The target is an (R)-specific enoyl-CoA hydratase from the Bacteroidota/Chlorobiota group.

Target sequence: MLKVGDTYEMPFSLTQEQVNAFAELSGDKNPVHIDATFAANTSFKKPIVHGIFSAAIFSRILGTIFPGDGTIYLGQTLQFKRPVYPGEDYQARVEVVSLDGRSSATITTVLTHVATGKAVIEGEAKVMHKELIP

Starting minibinder: DDDDYAFTRTIKIRNEPAEDGGDNRITVEASLENKASGKTVVVFKGEVRGNSRAALMLLAAADSAIQQ

None of these binders has been made or tested; all structures and outcomes are computed predictions.

Round 1: what does T8D+M57R+Q68F do to the starting binder?

Result: it scores about level with the start, which remains the running best. At the binder's tail, Gln68 has no stable contact, whereas Phe68 rests against target Ile48, Gly51 and Phe80. On the first strand, Asp8 loosens Thr8's packing with target Gln79, while helix position 57 only grazes target Ser26 as either residue. Gains and losses may cancel, or all be small.

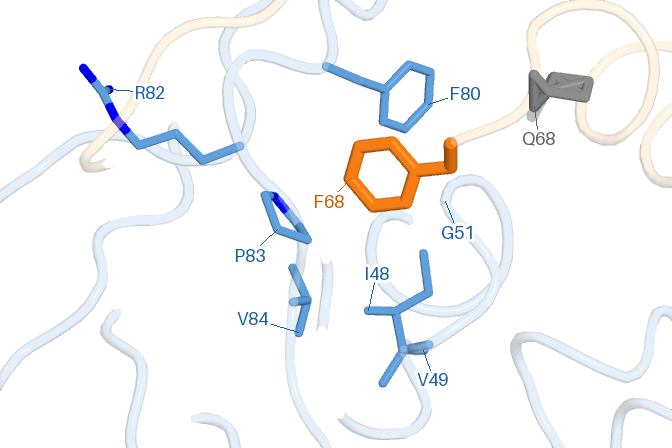
Q68F near target Ile48, Gly51 and Phe80, with the old binder overlaid on the new pose, the old side chain gray, the new orange and target residues blue. The close-ups each come from a single predicted structure, whose polar contacts are dashed; only those that persist from model to model count as bonds in the text.

Round 2: how does T10Y+L56N+I66Y fare?

Result: it scores far below the start, and no reliable complex is predicted. In the binder's helix, Leu56 normally lies against target Phe22 and Leu25, and Ile66 against target Phe80; strand residue Thr10 hardly participates. Polar asparagine plausibly suits that oily patch poorly, although either bulky tyrosine could also interfere.

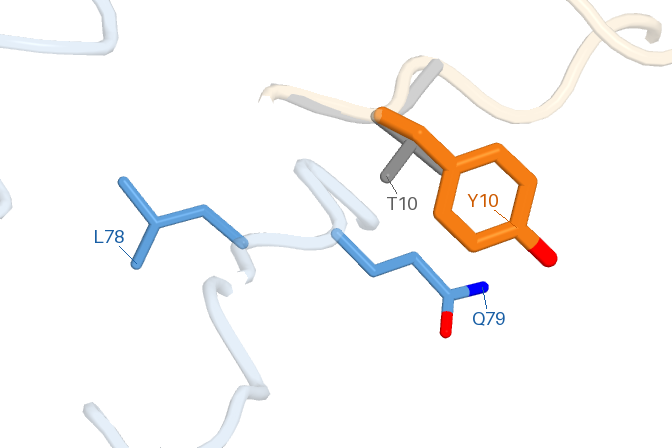
T10Y beside target Leu78 and Gln79.

Round 3: what about just T8D+M57R?

Result: the score is essentially unchanged, and the start stays. Binder Asp8 again only brushes target Gln79, Arg57 remains marginal, and binder Tyr5 gains contact with target Phe80. Comparison with round 1 suggests that Phe68 adds little in this background.

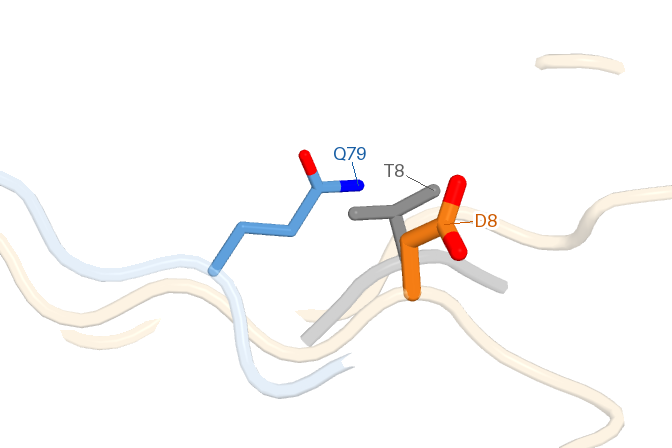
T8D next to target Gln79.

Round 4: where does Y5F+P17T+I66V land?

Result: it scores below the start. In the binder's opening loop, Tyr5 only skims target Phe44, while Phe5 settles against target Phe44, Lys81, Arg82 and Pro83. However, Thr17 gives up the loop proline's contact with target Leu74, and the shorter Val66 no longer reaches target Phe80. Those losses may outweigh the new packing.

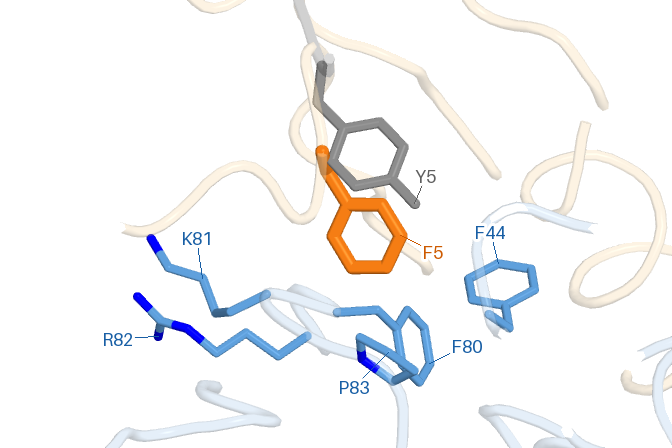
Y5F among target Phe44, Lys81, Arg82 and Pro83.

Round 5: what comes of T10V+N15I+D63M?

Result: this variant scores below the running best. On the binder's strand, Ile15 keeps the backbone hydrogen bond to target Leu74, but its nonpolar side chain cannot replace Asn15's bond to the backbone of target Tyr73. In the helix, Met63 likewise loses Asp63's bonds to the backbone of target Gly51 and Ile52, though it reaches target Phe80. Binder Leu56 slips off target Leu25, and position 10 stays peripheral. Extra packing seems a poor trade for these hydrogen bonds.

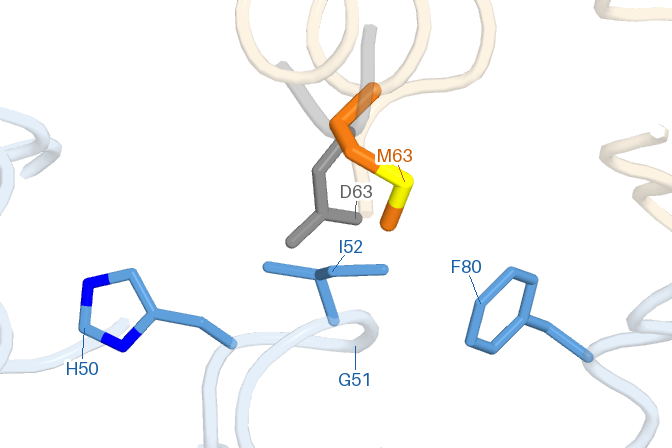
D63M with target Gly51, Ile52 and Phe80.

Round 6: how does R9Y+R14T+Q67F compare?

Result: it scores far below the start, with no trustworthy placement on the target. Beforehand, binder Arg9 pairs its backbone with target Phe80, while Arg14 on the strand and Gln67 in the tail make only glancing contact. Those contacts don't explain so large a drop.

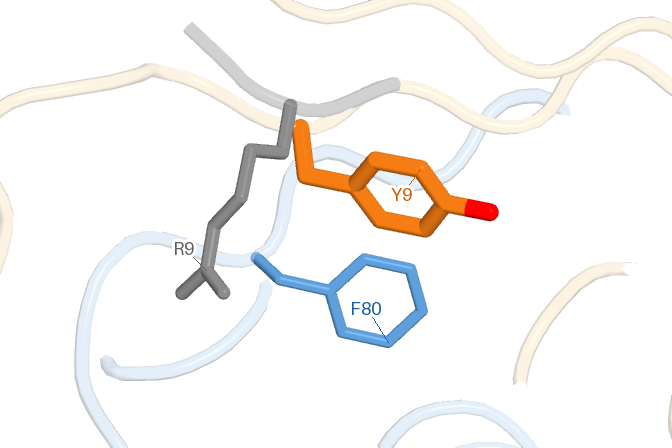
R9Y beside target Phe80.

Round 7: what happens with Y5M+R9P?

Result: the pair scores below the start. Binder position 5 stays at the fringe, and Pro9 retains the backbone bond to target Phe80 while adding packing there. No important contact visibly disappears, but proline lacks a backbone NH and restricts the chain's shape, so it may strain the strand.

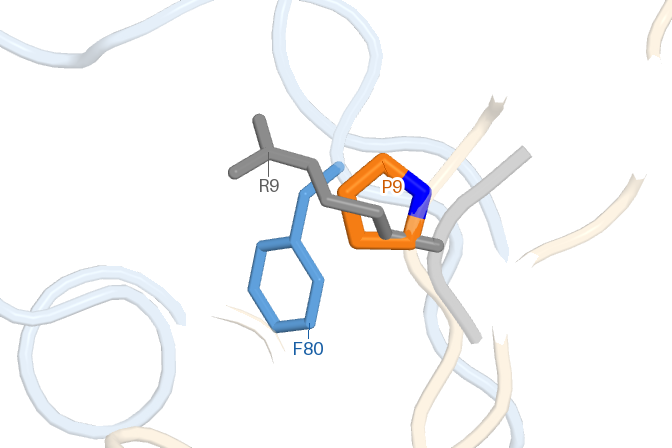
R9P next to target Phe80.

Round 8: what is the effect of M57R+D63S+S64N?

Result: it scores above the start and becomes the running best, carrying all three helix mutations forward. Binder Asp63 bonds to the backbone of target Gly51 and Ile52, but sits near the similarly negative target Asp28. Ser63 keeps those bonds without the charge. Where Ser64 only grazes target Asp28, Asn64 lies against it and hydrogen-bonds to target Asn30. Arg57 now presses on target Ser26.

Farther away, binder Asp4 engages target Lys81 and Arg82, and binder Tyr5 meets target Phe80. Relieved repulsion and the added hydrogen bond to target Asn30 are plausible causes, though no mutation is tested alone.

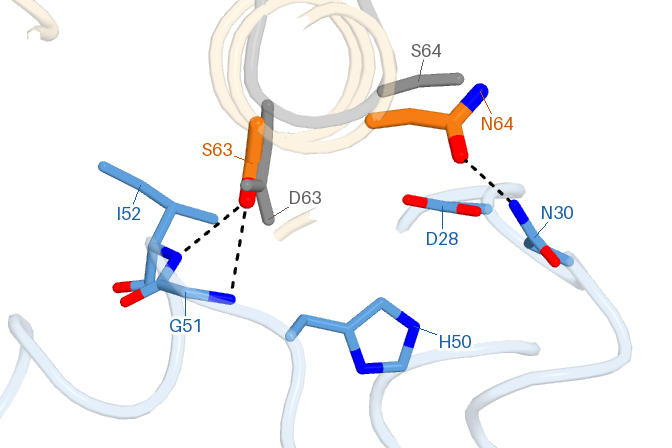
D63S and S64N with target Asp28, Asn30, Gly51 and Ile52.

Round 9: how does this design respond to Y5M+P17R+L59Y?

Result: the mutant scores below the running best. Binder Tyr5 now spans target Phe80 through Pro83, whereas Met5 merely brushes target Lys81, and neighbouring Asp4 loses its contacts too. Arg17 abandons the proline's packing with target Leu74, while helix residue Tyr59 meets target Ile52 just as leucine does. Reduced loop packing may be the cost.

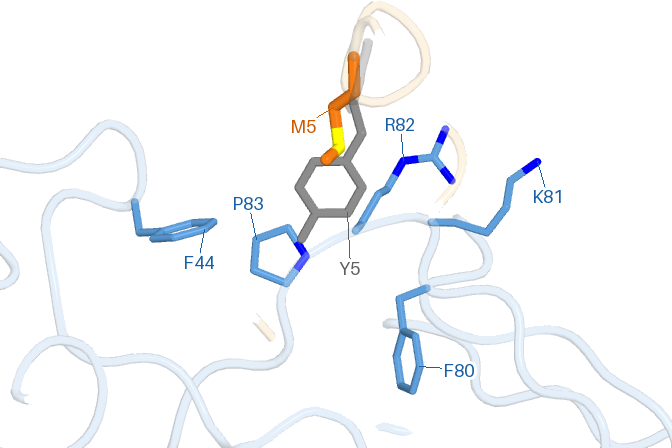
Y5M near target Phe44 and Phe80 through Pro83.

Round 10: does A60G+Q68Y change the picture?

Result: it scores on a par with the running best and is not kept. Binder Tyr68 preserves Gln68's backbone bond to target Gly51 and contact with target Phe80, adding packing with target Phe44, Ile48 and Pro83 and a bond to target Arg82's backbone. Position 60 stays marginal, and binder Asp4 disengages. Glycine's flexibility within a helix might offset the ring's gains.

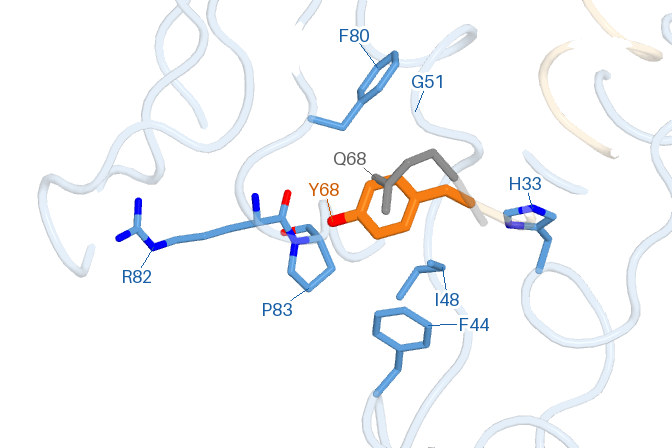
Q68Y among target Phe44, Ile48, Phe80 and Pro83.

Round 11: what does D3W+R9M bring?

Result: a score far below the running best. In the binder's opening loop, Asp3 lies against target Lys81; Trp3 instead meets target Ser43, Phe44 and Pro83. Binder Asp2 and Asp4 lose their bonds to target Arg82 and Lys81, respectively. Met9 retains its backbone pairing with target Phe80. Drawing the acidic loop away from these basic residues could be costly, but so could losing Arg9.

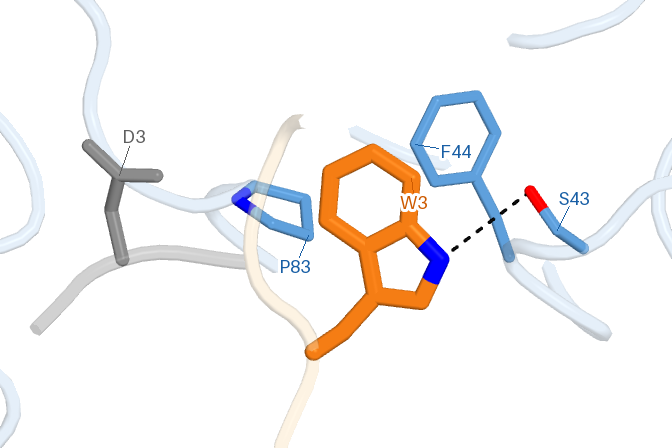
D3W by target Ser43, Phe44 and Pro83, with the old binder overlaid on the new pose.

Round 12: how does L56N+S63I do?

Result: it scores far below the running best and yields no dependable bound structure. Binder Leu56 had covered target Phe22, Leu25 and Ser26, and Ser63's hydroxyl had bonded to the target backbone. Both swaps appear to reverse the chemistry their sites favor. L56N also features in round 2's collapse, which makes it a suspect without isolating it.

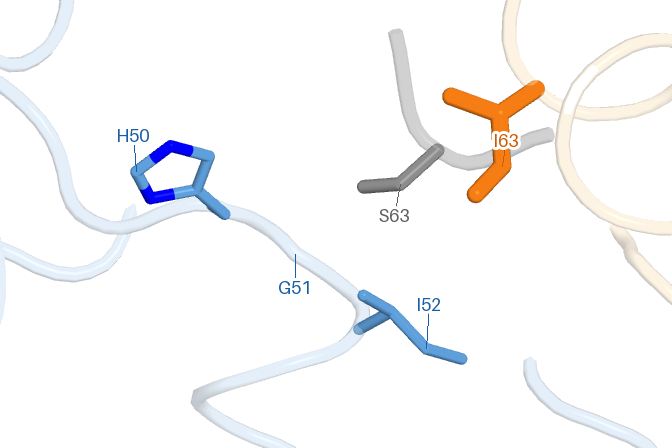
S63I beside target His50, Gly51 and Ile52.

Round 13: what follows from P17F+Q68L?

Result: the two designs score about the same, so the running best stands. Binder Phe17 keeps the proline's contact with target Leu74 and adds target Ile72. Leu68 still meets target Phe80 but loses the backbone bond to target Gly51, perhaps an even exchange.

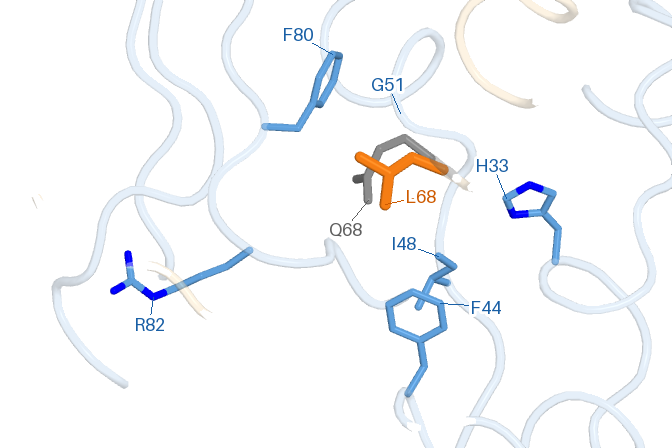
Q68L near target Gly51 and Phe80.

Round 14: where does Y5D+I11V+I66F place?

Result: its score falls far below the running best. Binder Asp5 loses all of the tyrosine's packing along target Phe80 through Pro83, and binder Asp2, Asp3 and Asp4 shed contacts as well. Val11 keeps the strand's backbone bond to target Leu78, and both it and Phe66 still meet target Phe80. The loosened opening loop is the most visible explanation, though the other swaps may contribute.

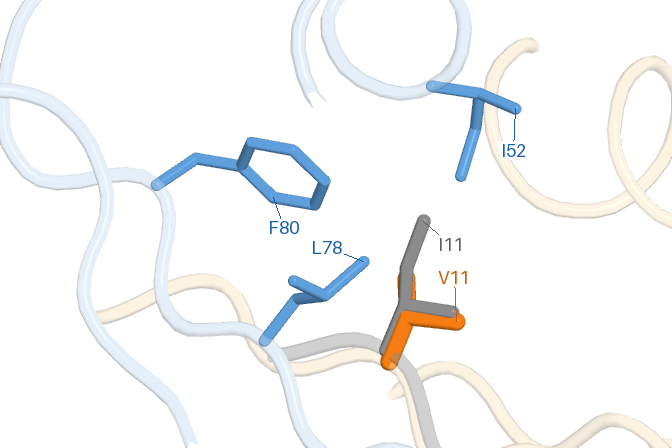
I11V with target Ile52, Leu78 and Phe80.

Round 15: what happens with Q67G+Q68F?

Result: this pair scores above the running best, and both mutations are kept. Binder Phe68 holds Gln68's backbone bond to target Gly51 and extends its packing from target Phe80 to Arg82 and Pro83. Position 67 stays peripheral, and binder Asp4 loses its contacts, so those appear dispensable. Glycine may give the tail freedom to seat the ring. Since aromatic residues at 68 bring no net gain in rounds 1 and 10, the credit belongs to the pair in this background.

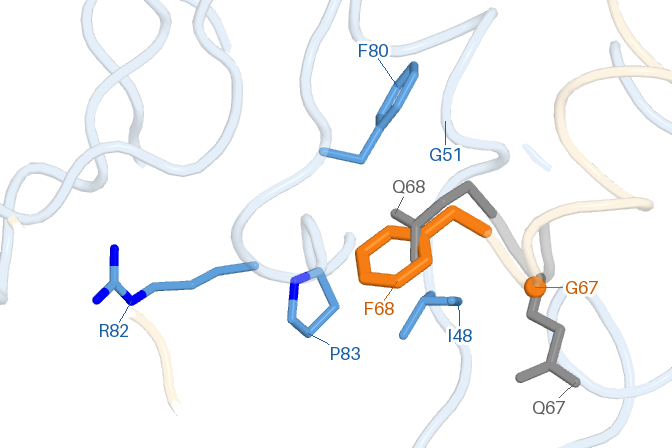
Q68F and Q67G near target Gly51, Phe80, Arg82 and Pro83.

Round 16: how does D3T+A60V+F68V fare?

Result: it scores below the new running best. Binder Thr3 only skims target Lys81 and Arg82, where Asp3 sits snugly. The smaller Val68 loses target Arg82, Pro83 and the bond to Gly51. Val60 gains contact with target Asp28, but binder Leu56 and Arg57 lose packing, suggesting that the extra bulk nudges the helix away.

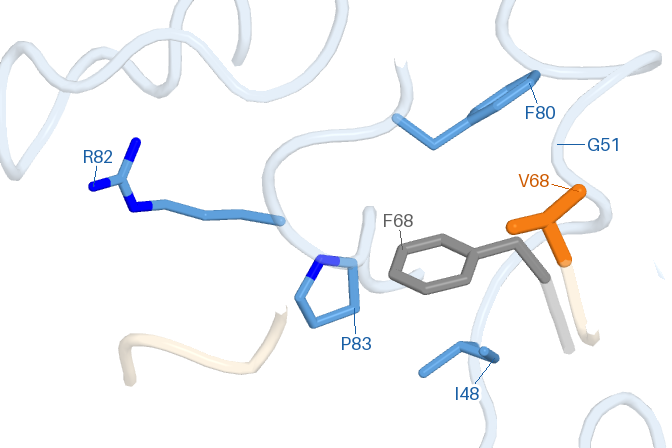
F68V with target Gly51, Phe80, Arg82 and Pro83.

Round 17: what does T8D+R9P do?

Result: the variant scores below the running best. Binder Asp8 exchanges Thr8's packing with target Gln79 for a salt bridge to target Lys81, and Pro9 keeps its backbone bond. Meanwhile, binder Asp2, Asp3 and Tyr5 lose contacts with target Lys81 or Arg82. Asp8 may compete with the loop for that lysine, or proline may distort the strand, as suspected in round 7.

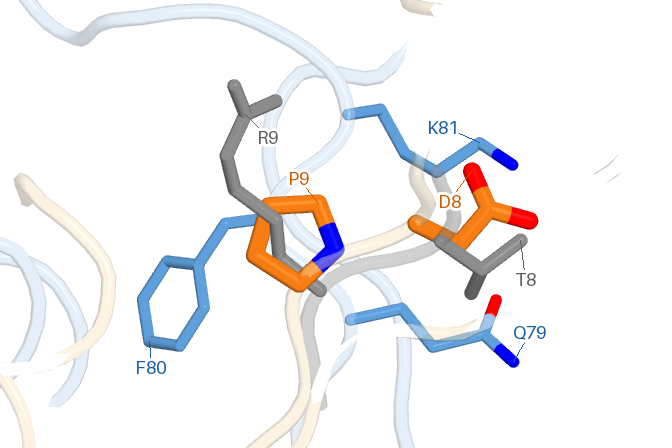
R9P and T8D beside target Gln79, Phe80 and Lys81.

The overall best is the round 15 design, M57R+D63S+S64N+Q67G+Q68F, which scores far above the start and has a confidently predicted interface.

Its sequence: DDDDYAFTRTIKIRNEPAEDGGDNRITVEASLENKASGKTVVVFKGEVRGNSRAALRLLAAASNAIGF

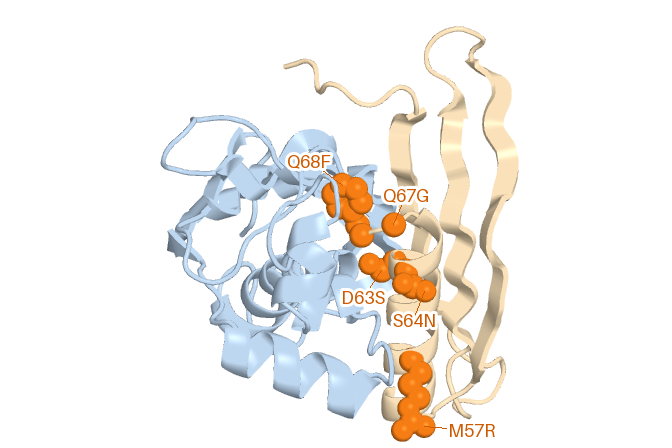
The whole final complex, with the target pale blue, the binder pale orange and side chains that differ from the start as orange spheres.

What does this target want from a binder? The predictions favor a strand whose backbone at positions 9, 11, 13 and 15 pairs with target Phe80, Leu78, Gln76 and Leu74. Binder Ile11 and Ile13 supply packing, and Asn15 adds a side-chain hydrogen bond to the backbone of target Tyr73.

On the helix, they favor hydrophobic side chains at 56, 59 and 66, facing target Phe22 and Leu25, Ile52, and Phe80, respectively. Near target Asp28, the preference appears to be for neutral hydrogen bonding: a small serine at 63 for the backbone of target Gly51 and Ile52, and asparagine at 64 for target Asn30, introduced together with Arg57. At the binder's ends, they favor an acidic opening loop with Tyr5 beside target Lys81 and Arg82, and a Gly67–Phe68 tail against target Phe80 through Pro83.

The changes to avoid are inferred from combined mutations: proline at 9, a polar residue at 56, hydrophobic replacements for the hydrogen-bonding side chains at 15 and 63, and giving up Asp3 or Tyr5. Every variant replacing Arg9 also scores below its parent, even where the backbone bond survives, so that residue is safest left in place.